A methionine near the start of a helix is the most distinctive residue of this site on the lichenan-specific phosphotransferase enzyme IIB component from Bacillota. The starting design, a minibinder of 91 residues, surrounds it with side chains from two helices. Every structure and outcome described here comes from computational prediction, and none has been measured.

Target sequence: MKILLVCSGGMSTSIVVKAVEKKAAELKEDIYVEAVSTTQFEDRVKDFDVVLIAPQVKHRKQYFDEIASKYEVPTGLIEPQAYGPFGGEKIIQQAKKLLKGV

Starting binder sequence: SRRERLLEEFKRKLQRSFLKFVDENEDASGEERRAIWNLFLDAADIYDALKNRNYELAQAIMERAKRRYPKFKDFLDEAERILREYLEAVQ

Predicted structure:
């Protein structure tokens, strides 16, 4: 499963990506996660299975939804409480739920 | 610009230091997890303060974190060193 994380490029990004990668390894799941800025999003989204939106850029959700829909890639907004050093499992479960179309 | 490059360097150094800190505390629970979460928010707030050139706020957040979490002295001393290096370079 390939997760595209769209973010503001601030302090939190690498910490959240690492939290997802570490939980994926613990769960022994084949998960690839990559973070991009708003400006890089359109060029990258077609290569991914699911888009997760950082809370810092939630005001741009409609834009991300419109672009992702062109490639039939589902989108979801990460809750603030999951966007940090311990949110890896919640983020993975959200991505799986979106891929199942629920 | 030079300040933008220095700020990017600060961000990368603090991210690396925080990731090591999380790894060292992966078995944390309860109070310790809450403290690590609060330090994550403090790190983000320090970065935003520096981005907005509010150096006094960045230093105040750092000093408060050191007072609140003495058990994490090794991480906090490294974070303070990273902050001081940036402040000296930009000023």
């Amino acid at each position: 499963m390939k997760i595209l994380l769209v973010c503001s490029g601030g302090m939190s990004t690498s910490i959240v990506v690492k939290a997802v990668e570490k939980k994926a390894a613990e769960l022994k799941e084949d998960i690839y996660v990559e973070a991009v800025s708003t400006t890089q999003f359109e060029d990258r989204v077609k290569d991914f299975d699911v888009v997760l939106i950082a809370p810092q850029v939630k005001h741009r959700k409609q834009y991300f939804d419109e672009i992702a829909s062109k490639y039939e890639v589902p989108t979801g907004l990460i809750e603030p409480q999951a966007y940090g050093p311990f949110g890896g499992e919640k983020i993975i479960q959200q991505a799986k739920k979106l891929l199942k179309g629920v | 610009s030079r300040r933008e490059r220095l700020l990017e360097e600060f961000k990368r150094k603090l991210q690396r230091s925080f990731l090591k800190f999380v790894d060292e505390n992966e078995d944390a629970s309860g109070e310790e997890r809450r403290a690590i979460w609060n330090l994550f928010l403090d790190a983000a707030d320090i970065y935003d303060a520096l981005k907005n050139r509010n150096y006094e706020l960045a230093q105040a957040i750092m000093e408060r974190a050191k007072r609140r979490y003495p058990k994490f002295k090794d991480f906090l001393d490294e974070a303070e060193r990273i902050l001081r290096e940036y402040l000296e370079a930009v000023q």

The methionine is target M11. From there the site runs along a helix bearing S14, I15, K18 and K22, which the binder's first helix follows. The binder's second helix reaches from M11 to a target loop made of Y83, G84, P85 and F86.

The first round changes L to F at position 14 and E to Q at position 26 of the binder. L14, in the first helix, rests against target M11, while E26, in the following loop, forms a salt bridge with target K22. The variant ranks lower than the starting design and is dropped. F14 still meets M11, but binder A43 no longer does, and Q26 only grazes K22. Either crowding by the ring or the missing charge could be responsible.

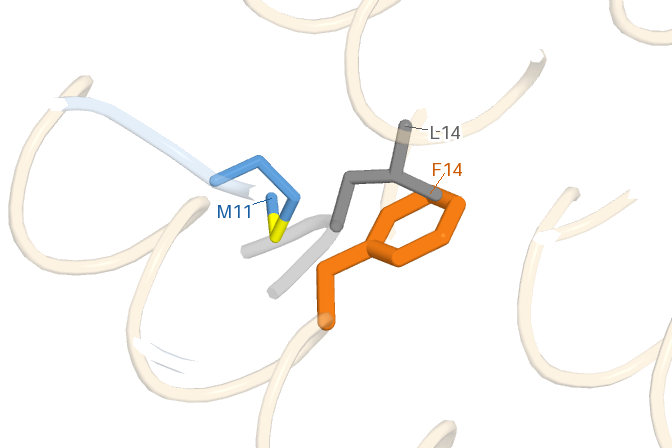
L to F at position 14 beside target M11, with the old side chain in gray, the new one in orange and the target in blue. In every panel, a dashed line is a polar contact in that particular model; the discussion ignores those that don't recur across predictions.

The second round tries K to H at position 11, where the first helix's lysine lies against target M11 and hydrogen bonds to the backbone of target G9. This mutation is predicted to be very harmful. H11 keeps the M11 contact and bonds to target S14 instead of G9, while binder V22 gains target F86 and binder A43 loses M11. Histidine is shorter than lysine, and in this setting its new bond may be a poor replacement.

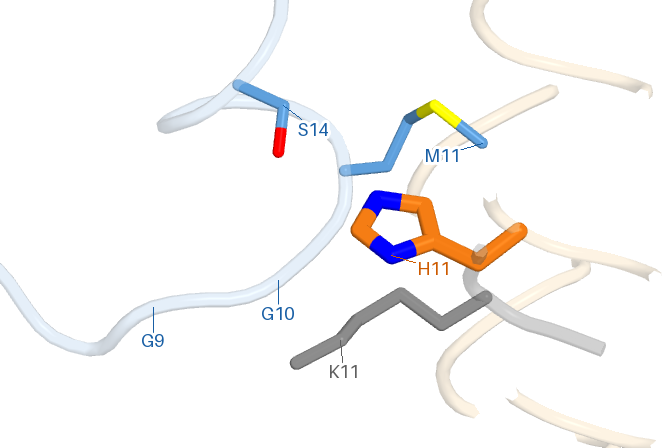
K to H at position 11, with target G9, G10, M11 and S14.

Next comes W to F at position 37, in the second helix, where tryptophan covers target Q81, Y83, G84 and P85. The variant ranks higher and becomes the best design so far. F37 touches only Q81 and G84, but binder V22 now reaches target F86, and binder Q15 exchanges its packing against target S14 for a hydrogen bond. The smaller ring may let both helices settle more comfortably against the target.

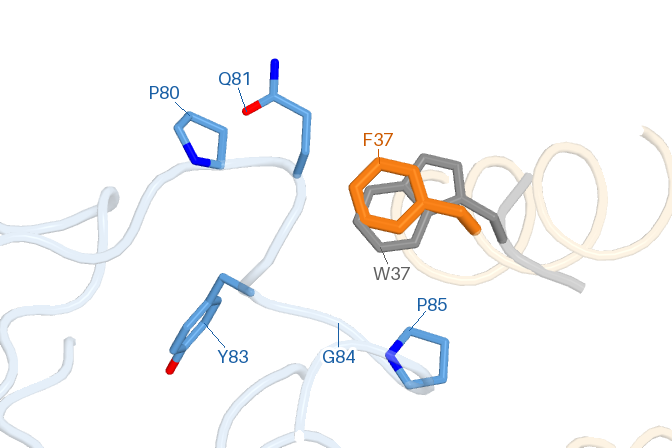
W to F at position 37, with target P80, Q81, Y83, G84 and P85.

With F37 carried forward, round four combines Q to A at position 15 with E to Q at position 26. Binder Q15 touches target M11 and hydrogen bonds to its backbone and to target S14, while binder E26 pairs with target K22. The result ranks far lower. Both new side chains make only glancing contact with the target. Losing two polar anchors at once probably explains the drop, though their shares cannot be separated.

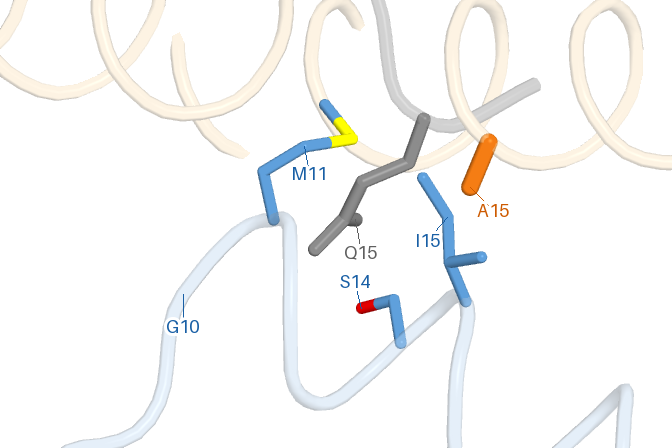
Q to A at position 15, with target G10, M11, S14 and I15.

Round five applies K to H at position 11 to the F37 design, replacing the lysine that contacts target G9 and M11. It ranks far below the best design so far. H11 now lies against target G10 and M11 and bonds to the M11 backbone, and binder F18 gains contact with M11 as binder Y47 loses it. The G9 bond again disappears, apparently without adequate compensation.

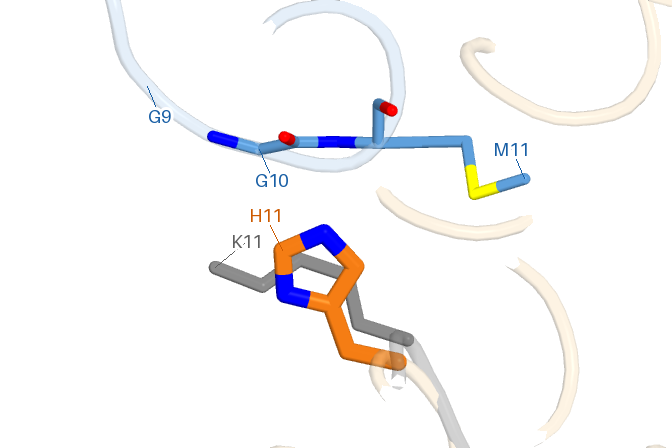
K to H at position 11, with target G9, G10 and M11.

In round six the mutation is L to I at position 19, a first-helix residue that leans on target I15 and K18. It is predicted to be harmless but brings no gain, so leucine stays. I19 keeps both partners, although binder Q15 reverts from bonding with target S14 to packing against it. This spot seems to accept either branching pattern.

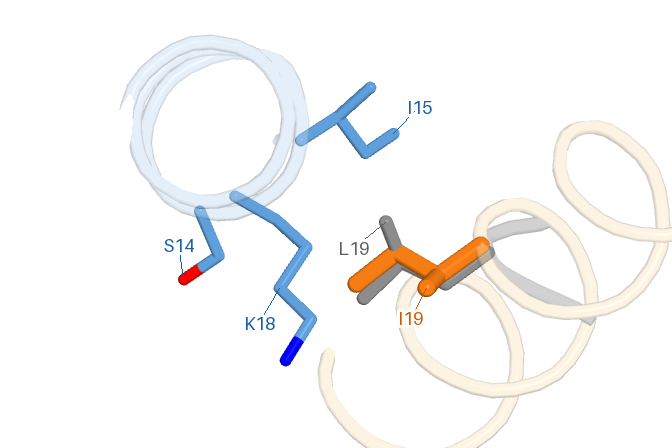
L to I at position 19, with target S14, I15 and K18.

Round seven pairs V to W at position 22 with F to Y at position 40. V22, in the first helix, touches target P85 and F86, and F40, in the second, sits among target S12, I15, Y83, G84 and P85. Together the mutations are predicted to be harmful. W22 extends to target K18, A19 and K22, and Y40 adds hydrogen bonds to S12 and the Y83 backbone. These added contacts do not explain the decline, though extra bulk or the cost of burying a hydroxyl might.

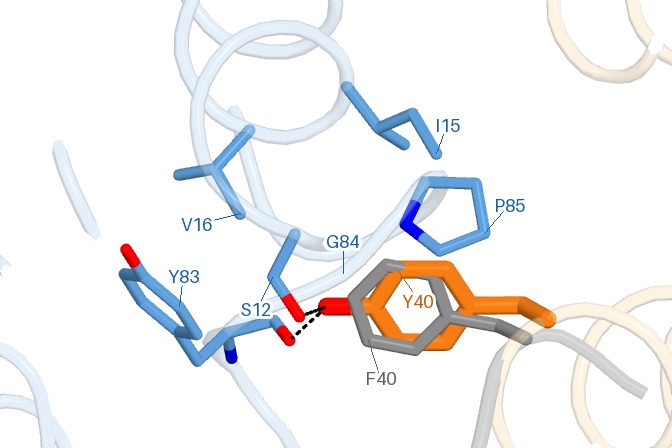
F to Y at position 40, with target S12, I15, V16, Y83, G84 and P85.

The eighth round introduces D to L at position 23 and R to H at position 33. D23, in the first helix, forms a salt bridge with target K22, and R33, in the second, lies against target F86. This variant ranks much lower. No reliable placement on the target emerges, so its contacts are unknown. The lost charge pair and the shorter reach toward F86 are both plausible causes.

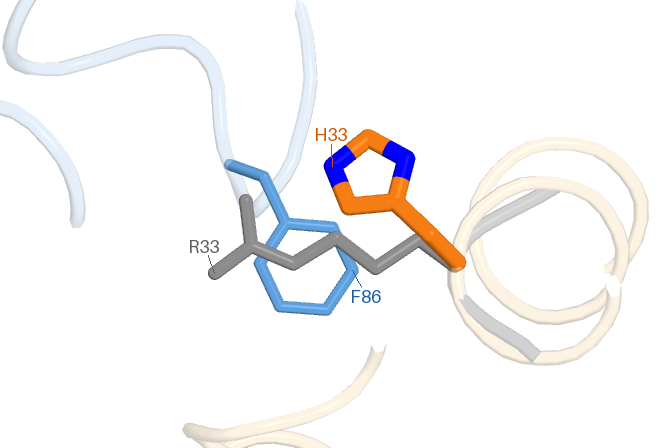
R to H at position 33 near target F86, with the variant laid onto the earlier design's pose.

Round nine makes two second-helix mutations, R to W at position 33 and A to I at position 43, whose original residues touch target F86 and M11 respectively. The combination is predicted to be strongly harmful. The arrangement of the complex is again uncertain. Both replacements are bulkier and might obstruct the helix's approach, but neither can be singled out.

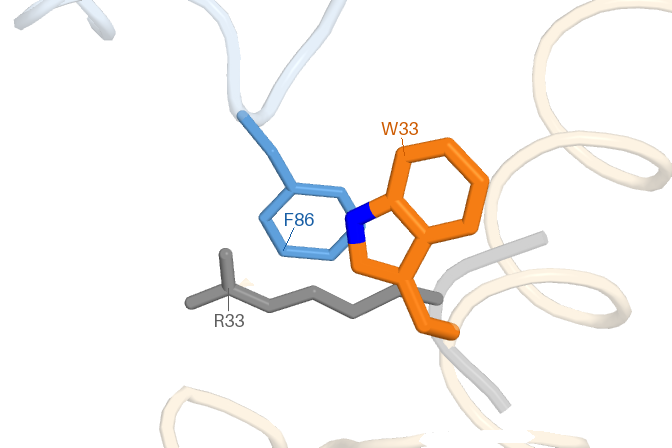
R to W at position 33, with target F86.

Round ten joins K to H at position 11 with Q to L at position 15. The original residues, one helical turn apart, both touch target M11 and between them hydrogen bond to target G9, M11 and S14. The pair ranks higher, and both mutations join F37 in the best design so far. H11 rests on M11 and bonds to S14, while L15 lies against S14 and target I15. Binder L19 loses contact with I15, and binder A43 largely leaves M11.

This variant differs from that of round five only by L15, so the leucine is predicted to be helpful when histidine is present. A likely reading is that the positions trade roles, with histidine taking over the S14 bond and leucine supplying nonpolar surface for I15.

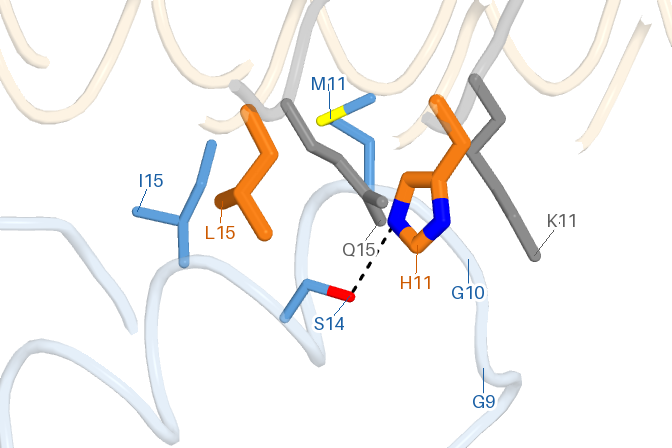
Q to L at position 15 and K to H at position 11, with target G9, G10, M11, S14 and I15.

From this design, round eleven tries L to V at position 14 and R to Q at position 33, where the old side chains meet target M11 and F86 respectively. It ranks far lower. V14 and Q33 keep the same partners, so the contacts offer no clear explanation. Shorter side chains may cover those partners less well, and valine is also less suited to a helix.

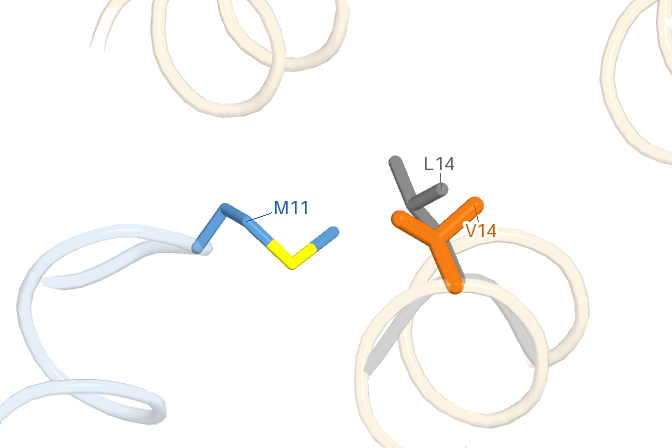
L to V at position 14, with target M11.

The twelfth round makes K to R at position 20 and R to K at position 33. Binder K20 has no consistent partner on the target, whereas R33 rests on target F86. The ranking is essentially unchanged, and neither mutation is kept. R20 likewise finds no lasting contact, and K33 still meets F86, presumably because lysine offers a similar long hydrocarbon stem.

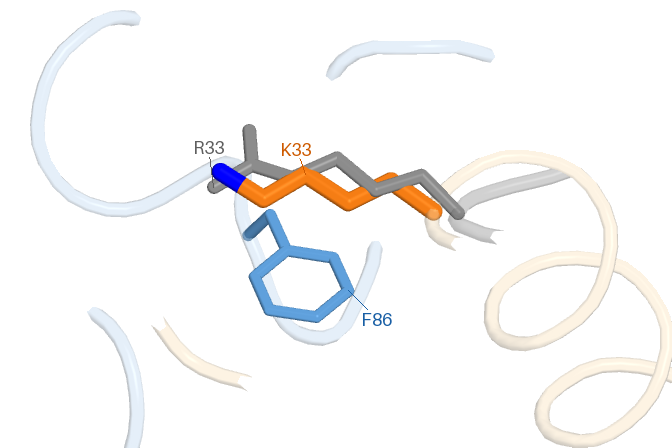
R to K at position 33, with target F86.

Round thirteen brings L to M at position 14 and N to H at position 25, both in the first helix. L14 contacts target M11, and N25 only brushes target F86. The pair is predicted to be harmless, though it is not adopted. Each new residue repeats the contact of the old one, and flexible methionine probably fills much the same space as leucine.

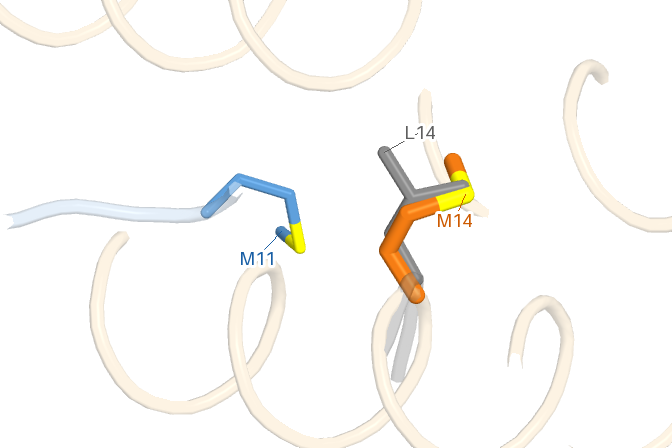
L to M at position 14, with target M11.

In round fourteen, D to N at position 23 alters a residue that forms a salt bridge with target K22. The variant ranks about level with the best design so far, which is retained. N23 hydrogen bonds to K22, suggesting that a neutral polar partner suffices here, at least while binder E26 supplies a negative charge nearby.

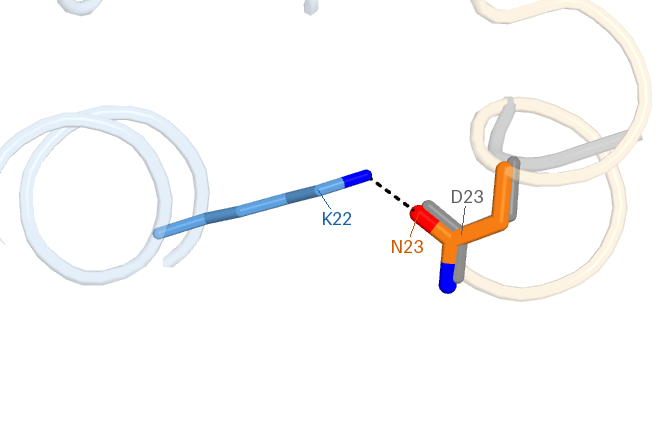
D to N at position 23, with target K22.

Round fifteen combines R to N at position 33 with A to G at position 43. R33 lies against target F86, while A43 by now only skims target M11. These mutations are predicted to be very harmful. The binder cannot be placed with confidence, leaving no contacts to interpret. Asparagine may be too short to cover F86, and glycine may loosen the second helix.

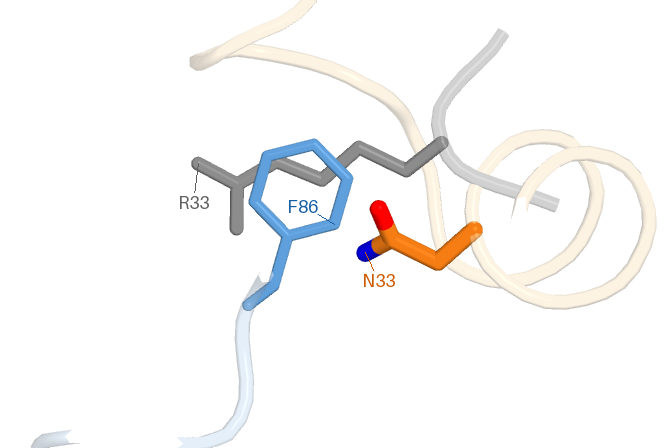
R to N at position 33, with target F86.

Round sixteen tests F to W at position 37 and Y to Q at position 47, both in the second helix. In the best design so far, F37 touches target G84, and Y47 covers target G10 and M11. The variant ranks lower. W37 spreads back over target Q81, Y83, G84 and P85, while Q47 touches M11 and bonds to its backbone. A cost from tryptophan would agree with round three, but glutamine may also contribute.

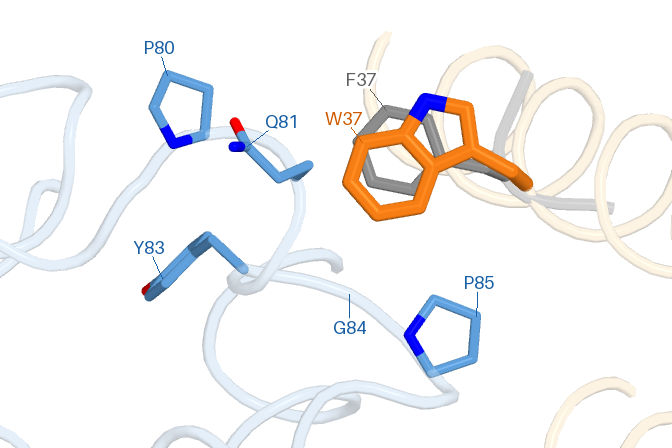
F to W at position 37, with target P80, Q81, Y83, G84 and P85.

In round seventeen, R to M at position 33 accompanies Y to E at position 47, replacing the arginine on target F86 and the tyrosine on target G10 and M11. The ranking hardly moves, and the pair is not carried forward. M33 keeps the F86 contact, and E47 touches M11 and bonds to its backbone. Binder H11 and L15 pick up G10 and M11 respectively, perhaps offsetting the lost ring. The result also suggests that position 33 can do without a positive charge.

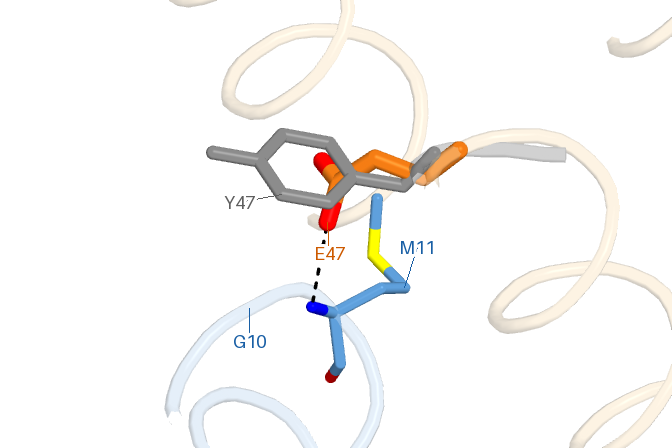
Y to E at position 47, with target G10 and M11.

Round eighteen examines R to K at position 33 alone, at the contact with target F86. The mutation is predicted to be harmless, with no advantage that would displace arginine. K33 lies against F86 as in round twelve, consistent with a role for a long, flexible side chain.

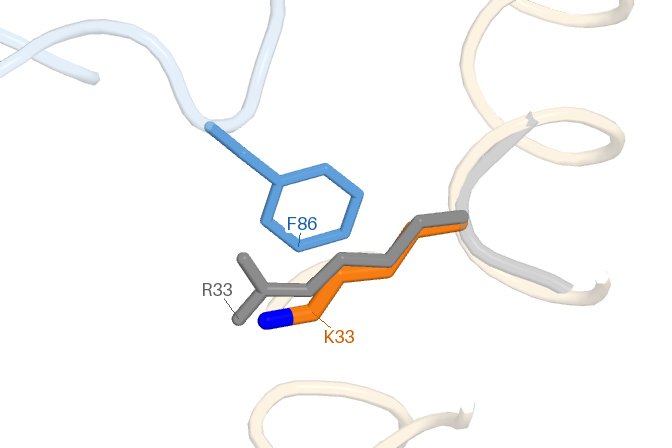
R to K at position 33, shown beside target F86.

The best design overall is the one from round ten, carrying K to H at position 11, Q to L at position 15 and W to F at position 37. It ranks far higher than the starting design, and its interface is predicted with confidence.

Final binder sequence: SRRERLLEEFHRKLLRSFLKFVDENEDASGEERRAIFNLFLDAADIYDALKNRNYELAQAIMERAKRRYPKFKDFLDEAERILREYLEAVQ

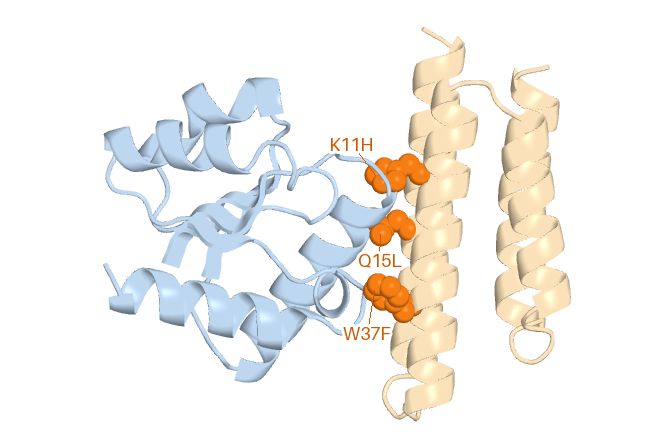
The whole final complex, with the target in pale blue, the binder in pale orange and the side chains that differ from the start as orange spheres.

The predictions favor a binder that surrounds target M11 from positions 11, 14 and 47. Leucine or methionine suits position 14, and position 47 takes tyrosine, or glutamate in the one combination tried. Histidine at position 11, bonded to target S14, is favored alongside leucine at position 15 and strongly disfavored alongside glutamine. Across target I15 and the Y83 to F86 loop, the modelled interface rests on nonpolar binder residues F18, V22, I36, F37 and F40, with phenylalanine preferred to tryptophan at position 37. A long, flexible arginine, lysine or methionine at position 33 suits target F86, leucine or isoleucine at position 19 suits target K18, and target K22 is well served by binder E26 together with aspartate or asparagine at position 23.

The remaining cautions come from paired mutations and are therefore less certain. The predictions discourage enlarging binder positions 22 and 40 together, neutralizing position 26, placing phenylalanine or valine at position 14, trimming position 15 to alanine, putting leucine at position 23, using a ring or an amide at position 33, and replacing alanine at position 43 with isoleucine or glycine. Overall, they favor side chains that fit their neighbors over those that simply touch more of the target.